User: The target is a bacterial DUF2442 domain-containing protein: MRLVRIREARPLNDYRVQLTLTDGRVVERDLVPLLAGPVFEEIRNDEARFREMRVEGGTLVWPTGADLCPDVLIWGGLPPSDAASDAA

The starting binder is a nanobody: QWQLVESGGGLVQAGGSLRLSCTASGFTGKIYATGWYRQTAGNEREWVAFINIFGRTYYADSVKGRFTISRDNAKNTVYLQMNSLKPEDTAVYYCATEVPEDRRFDKYWGQGTPVTVSS

Where do they meet?

Model: Mainly along target residues V32 to R44, a largely nonpolar stretch of helix and loop, with acidic D30 and D67 nearby. Numbering is sequential along each chain. All structures and binding effects here are predicted, not measured.

User: In CDR3, F105 rests against target V32, L35, A36 and R44. What does F105D do?

Model: It ranks lower than the parent, the best design so far, and has no reliable pose. A short, charged side chain probably suits this greasy patch poorly.

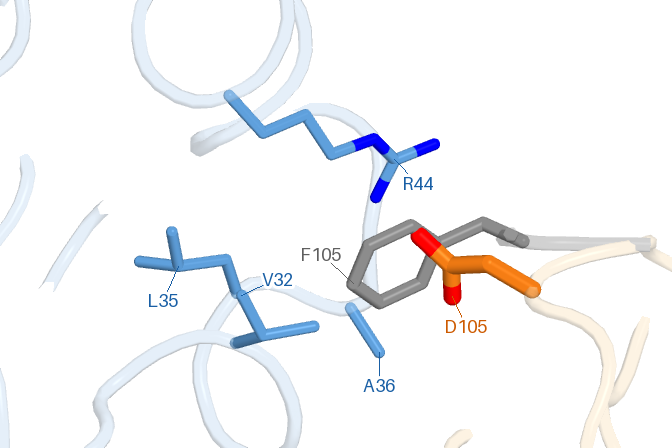
F105D overlaid on the parent's pose, with the old side chain gray, the new one orange, and target V32, L35, A36 and R44 blue. Each close-up shows one of several predicted models, with close polar atoms joined by dashes; the text follows the consensus of the predictions, so the two can differ.

User: And F105R, on the same patch?

Model: This also ranks lower, with no dependable placement. Arginine has length but lacks the ring, and target R44 may repel it.

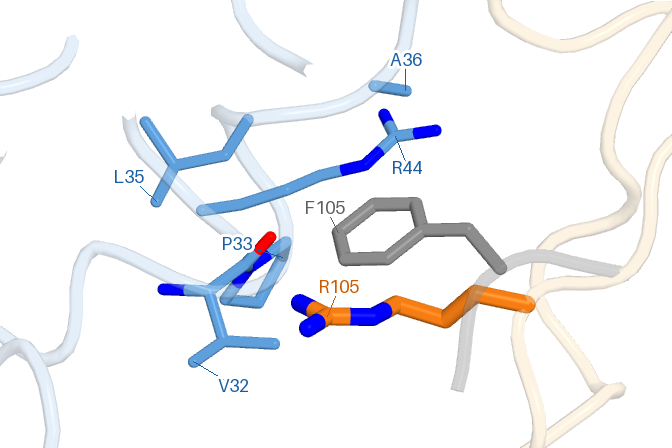
F105R overlaid on the parent's pose, near target V32, L35, A36 and R44.

User: F50 in CDR2 touches target G37, P38 and V39. What about F50I?

Model: It ranks about the same, so the parent stays. The pose shifts, I50 touches only P38, and CDR3 loses some packing. The ring seems dispensable here.

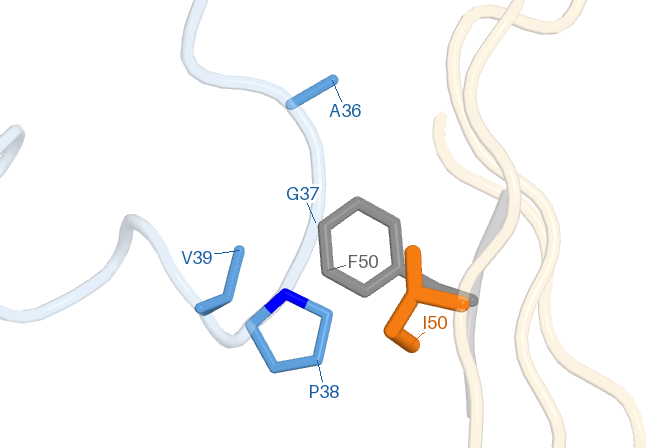
F50I beside target G37, P38 and V39.

User: In CDR3, E98 pairs with target R44, R103 with target D30, and F105 covers its patch. How do E98H, R103W and F105W fare together?

Model: The variant ranks lower and cannot be placed confidently. Losing the salt bridges may hurt, but the changes can't be judged separately.

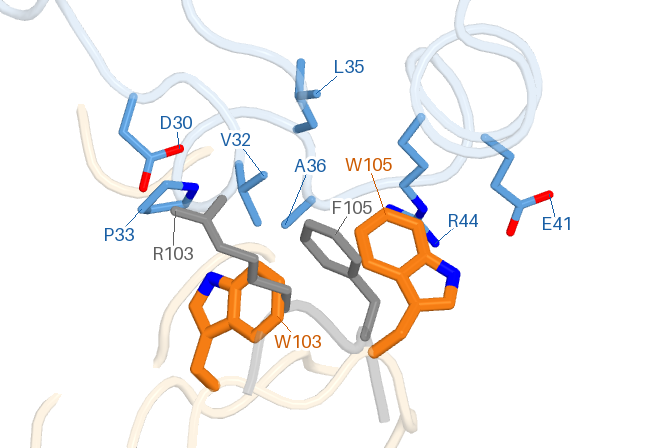
R103W and F105W overlaid on the parent's pose, near target D30, V32, L35 and R44.

User: I53 in CDR2 has no steady contact. What happens with I53W?

Model: It ranks higher and becomes the parent. W53 only grazes target P33, while the pose shifts and some packing elsewhere disappears. The contacts don't explain the gain.

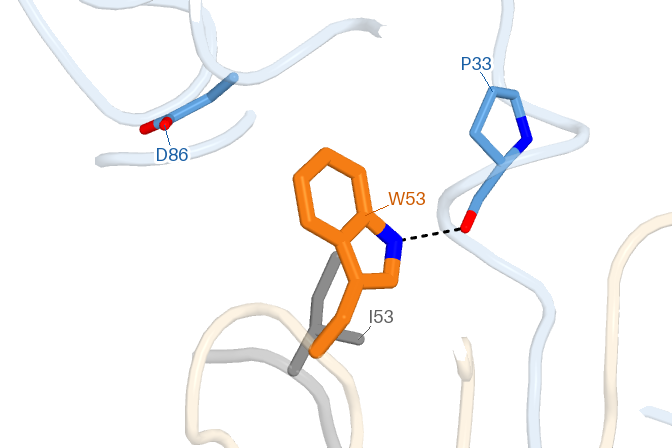
I53W with target P33 and D86.

User: Y58 in CDR2 lies against target V39 and F40 and hydrogen-bonds to the D67 backbone. What about Y58L?

Model: That ranks far lower, with no trustworthy pose. Tyrosine probably matters for both its ring and its hydroxyl, and leucine has neither.

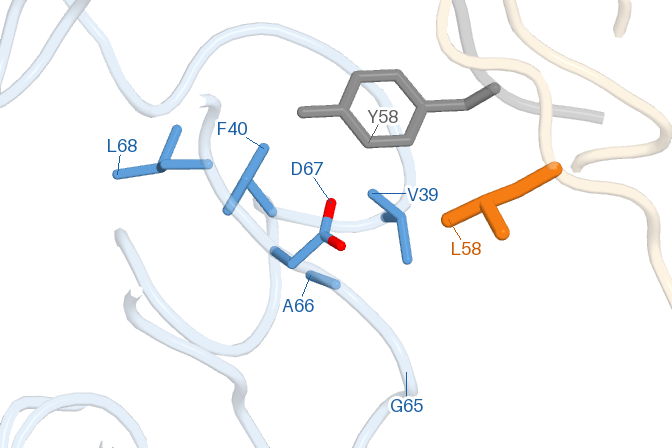
Y58L near target V39, F40 and D67.

User: Y32 in CDR1 touches target P33, F50 touches target P38, and E98 bonds to target G37 and R44. What of Y32S, F50L and E98Y?

Model: Together they rank far lower, and the placement is uncertain. Lost polar bonds and reduced packing are plausible causes, though no change is isolated.

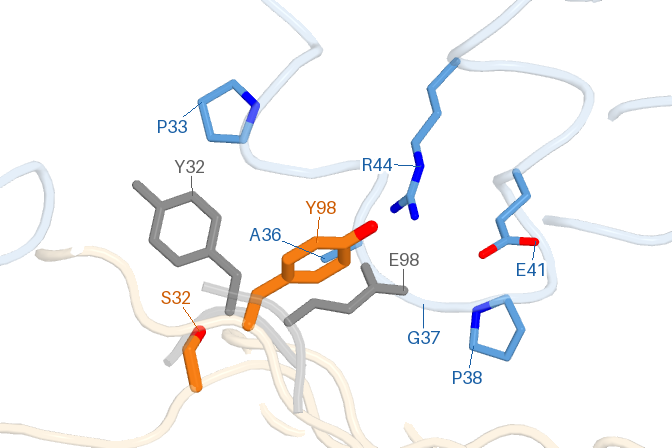
E98Y and Y32S overlaid on the parent's pose, near target P33, G37 and R44.

User: P100 in CDR3 makes no lasting contact. How does P100L do?

Model: It ranks higher and joins W53 in the parent. In a shifted pose, L100 meets target V32 and P33, probably extending the hydrophobic surface covered by binder F105. Removing proline may also relax the loop.

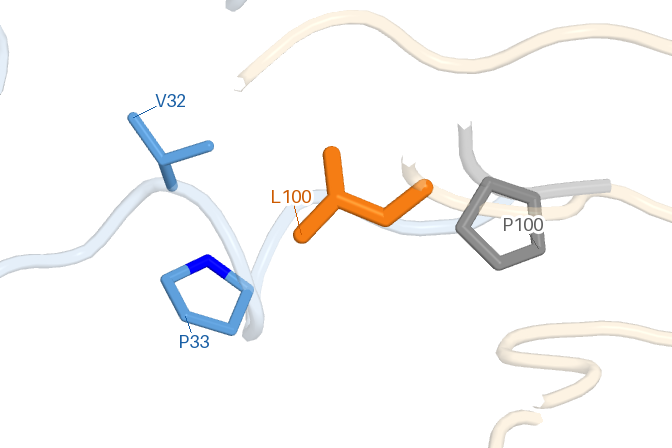
P100L with target V32 and P33.

User: R103 now forms salt bridges with target D14 and D30, Y32 touches target P33, and G55 in CDR2 has no steady partner. What about Y32F, G55K and R103F?

Model: This variant ranks far lower. F32 still touches P33, while neither K55 nor F103 holds a contact. The missing salt bridges are the likeliest cause, although the other changes may contribute.

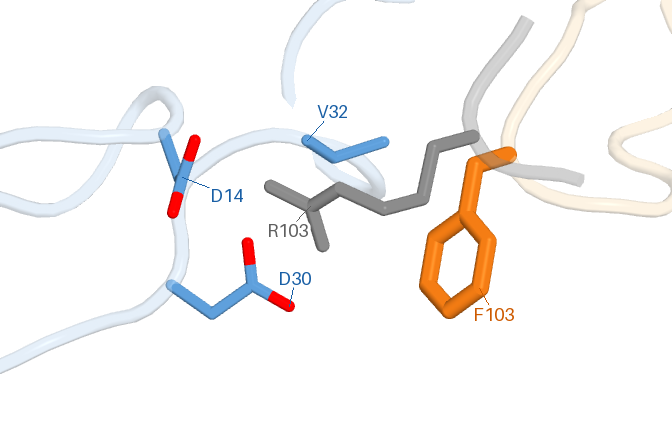
R103F with target D14, D30 and V32.

User: F50 touches only target P38 in this parent. And F50V?

Model: The ranking is essentially unchanged, and F50 stays. Valine still reaches P38, suggesting that this contact needs little bulk.

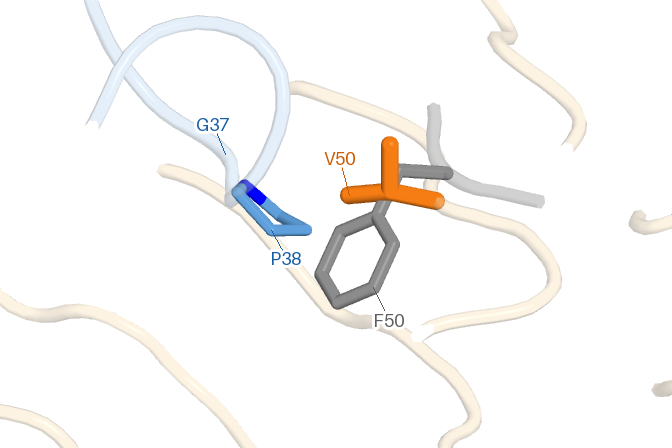
F50V beside target G37 and P38.

User: A33 in CDR1 sits against target A36. What does A33L do?

Model: It ranks about level and isn't kept. L33 also reaches target G37, but the pose shifts, and packing gained by binder F50 may be offset by losses at F54, Y58 and E98.

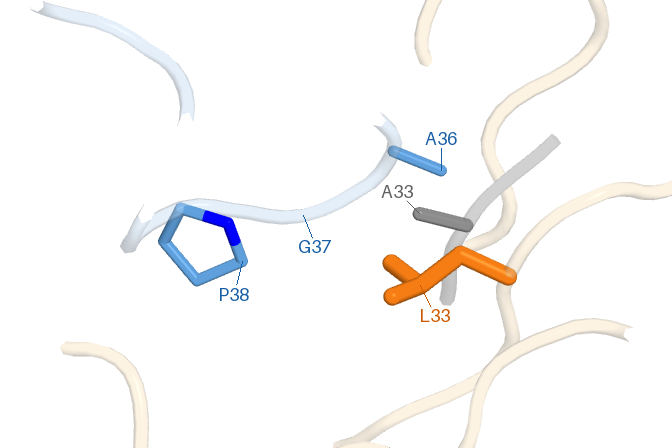
A33L with target A36, G37 and P38.

User: W53 now bonds to the target's P33 backbone and touches L34. R103 holds its acidic partners, and F105 covers target P33, L35, A36 and R44. What about W53I, R103Y and F105L?

Model: The combination ranks far lower. The pose moves, I53 and Y103 lack steady contacts, L105 keeps only A36 and R44, and binder L100 loses its packing. Several losses probably add up.

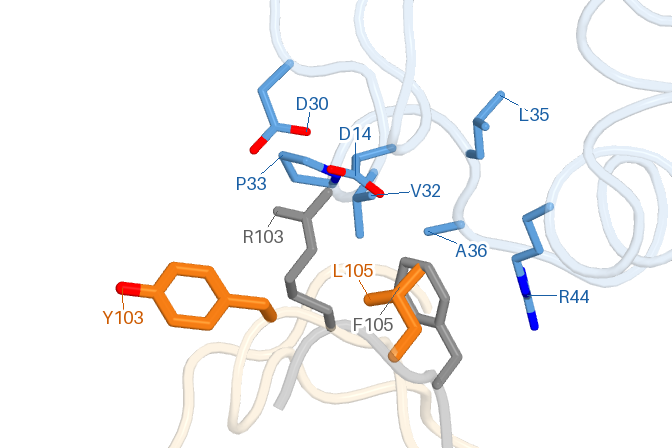
F105L and R103Y with target D14, D30, L35, A36 and R44.

User: R104 in CDR3 has no stable target contact. And R104K?

Model: It ranks about the same, so R104 remains. Lysine finds no partner either, as expected for a like-charged swap outside the interface.

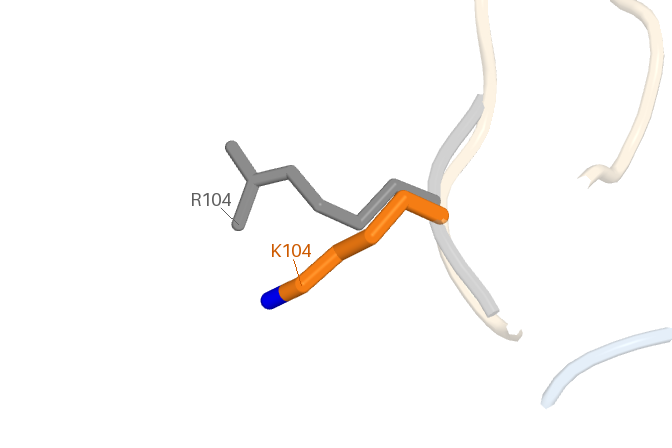
R104K, with no target residue close enough to draw.

User: What about F105I alone, where the ring covers target P33, L35, A36 and R44?

Model: It ranks far lower. I105 retains only A36 and R44, and binder F54 and L100 lose some packing. Being hydrophobic is apparently not enough without the ring's breadth and reach.

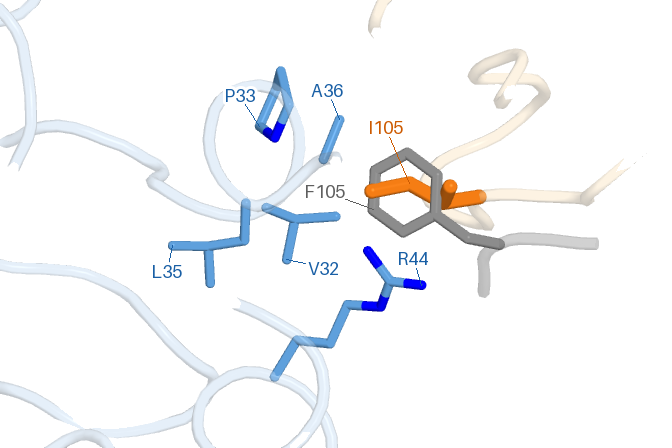
F105I with target P33, L35, A36 and R44.

User: Besides its salt bridges, R103 bonds to the target's D14 backbone and touches V32. How does R103S fare?

Model: Lower than the parent. Serine merely brushes V32, which suggests that this acidic edge needs arginine's length and positive charge.

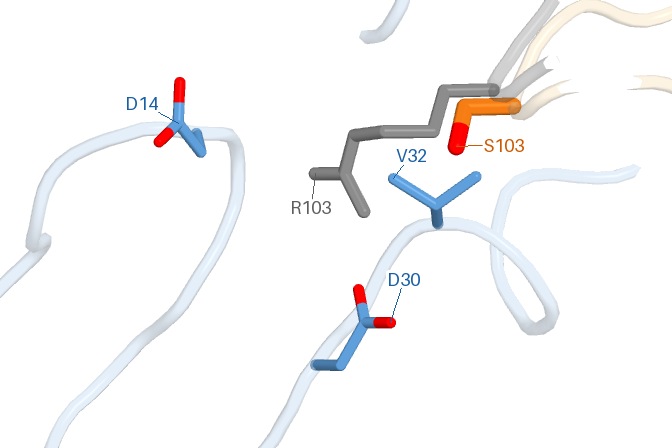
R103S with target D14, D30 and V32.

User: F50 touches target P38, F54 in CDR2 touches target L34, C69 and V72, and E101 in CDR3 has no steady contact. What about F50Q, F54Y and E101R?

Model: This variant ranks higher and becomes the parent. Q50 hydrogen-bonds to the target backbone at A36 and V39 while lying along G37 to V39. Y54 bonds to the L34 backbone and still touches L34 and V72. Binder N52 gains a bond to the A36 backbone, and R101 has no steady partner. Satisfying exposed backbone groups probably helps, but no single change can take the credit.

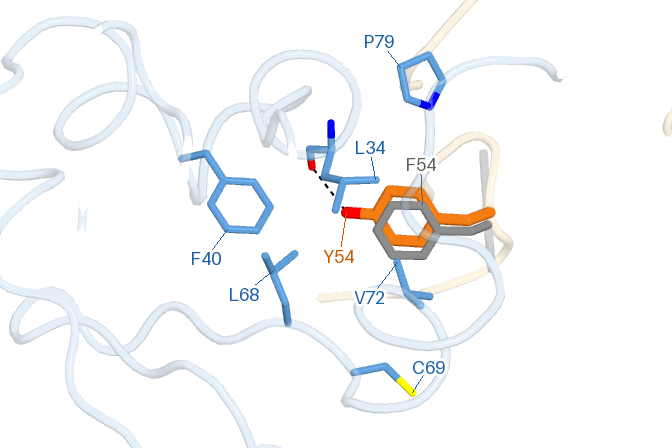
F54Y with target L34, C69 and V72.

User: Which design is best overall?

Model: The one carrying F50Q, I53W, F54Y, P100L and E101R, which ranks far higher than the start and has a confidently predicted interface: QWQLVESGGGLVQAGGSLRLSCTASGFTGKIYATGWYRQTAGNEREWVAQINWYGRTYYADSVKGRFTISRDNAKNTVYLQMNSLKPEDTAVYYCATEVLRDRRFDKYWGQGTPVTVSS

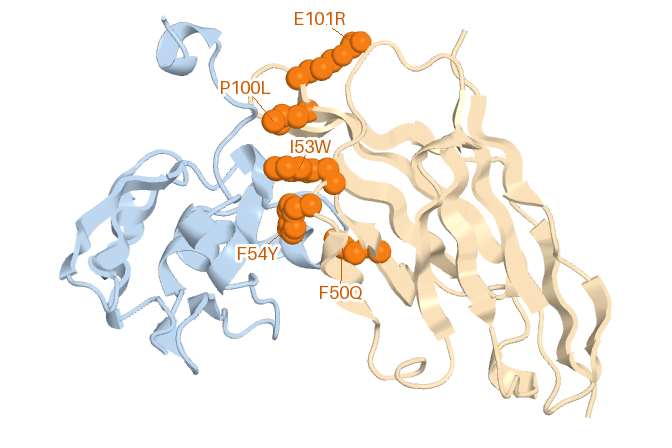
The whole final complex, with the target pale blue, the binder pale orange and the changed side chains as orange spheres.

User: What does this target want from a binder?

Model: The predictions favor nonpolar cover over target V32 to A36, from phenylalanine at binder position 105 and leucine at 100. In CDR2 they favor side chains that both pack and hydrogen-bond to the target backbone: W53, Y58 and, on joint evidence only, Q50 and Y54. Arginine suits 103, facing target D14 and D30. Binder E98 pairs with target R44, though it is never changed alone.

Binder positions 33, 50 and 104 tolerate the changes tried. The predictions disfavor charged or smaller aliphatic residues at 105, leucine at 58, and losing the arginine at 103.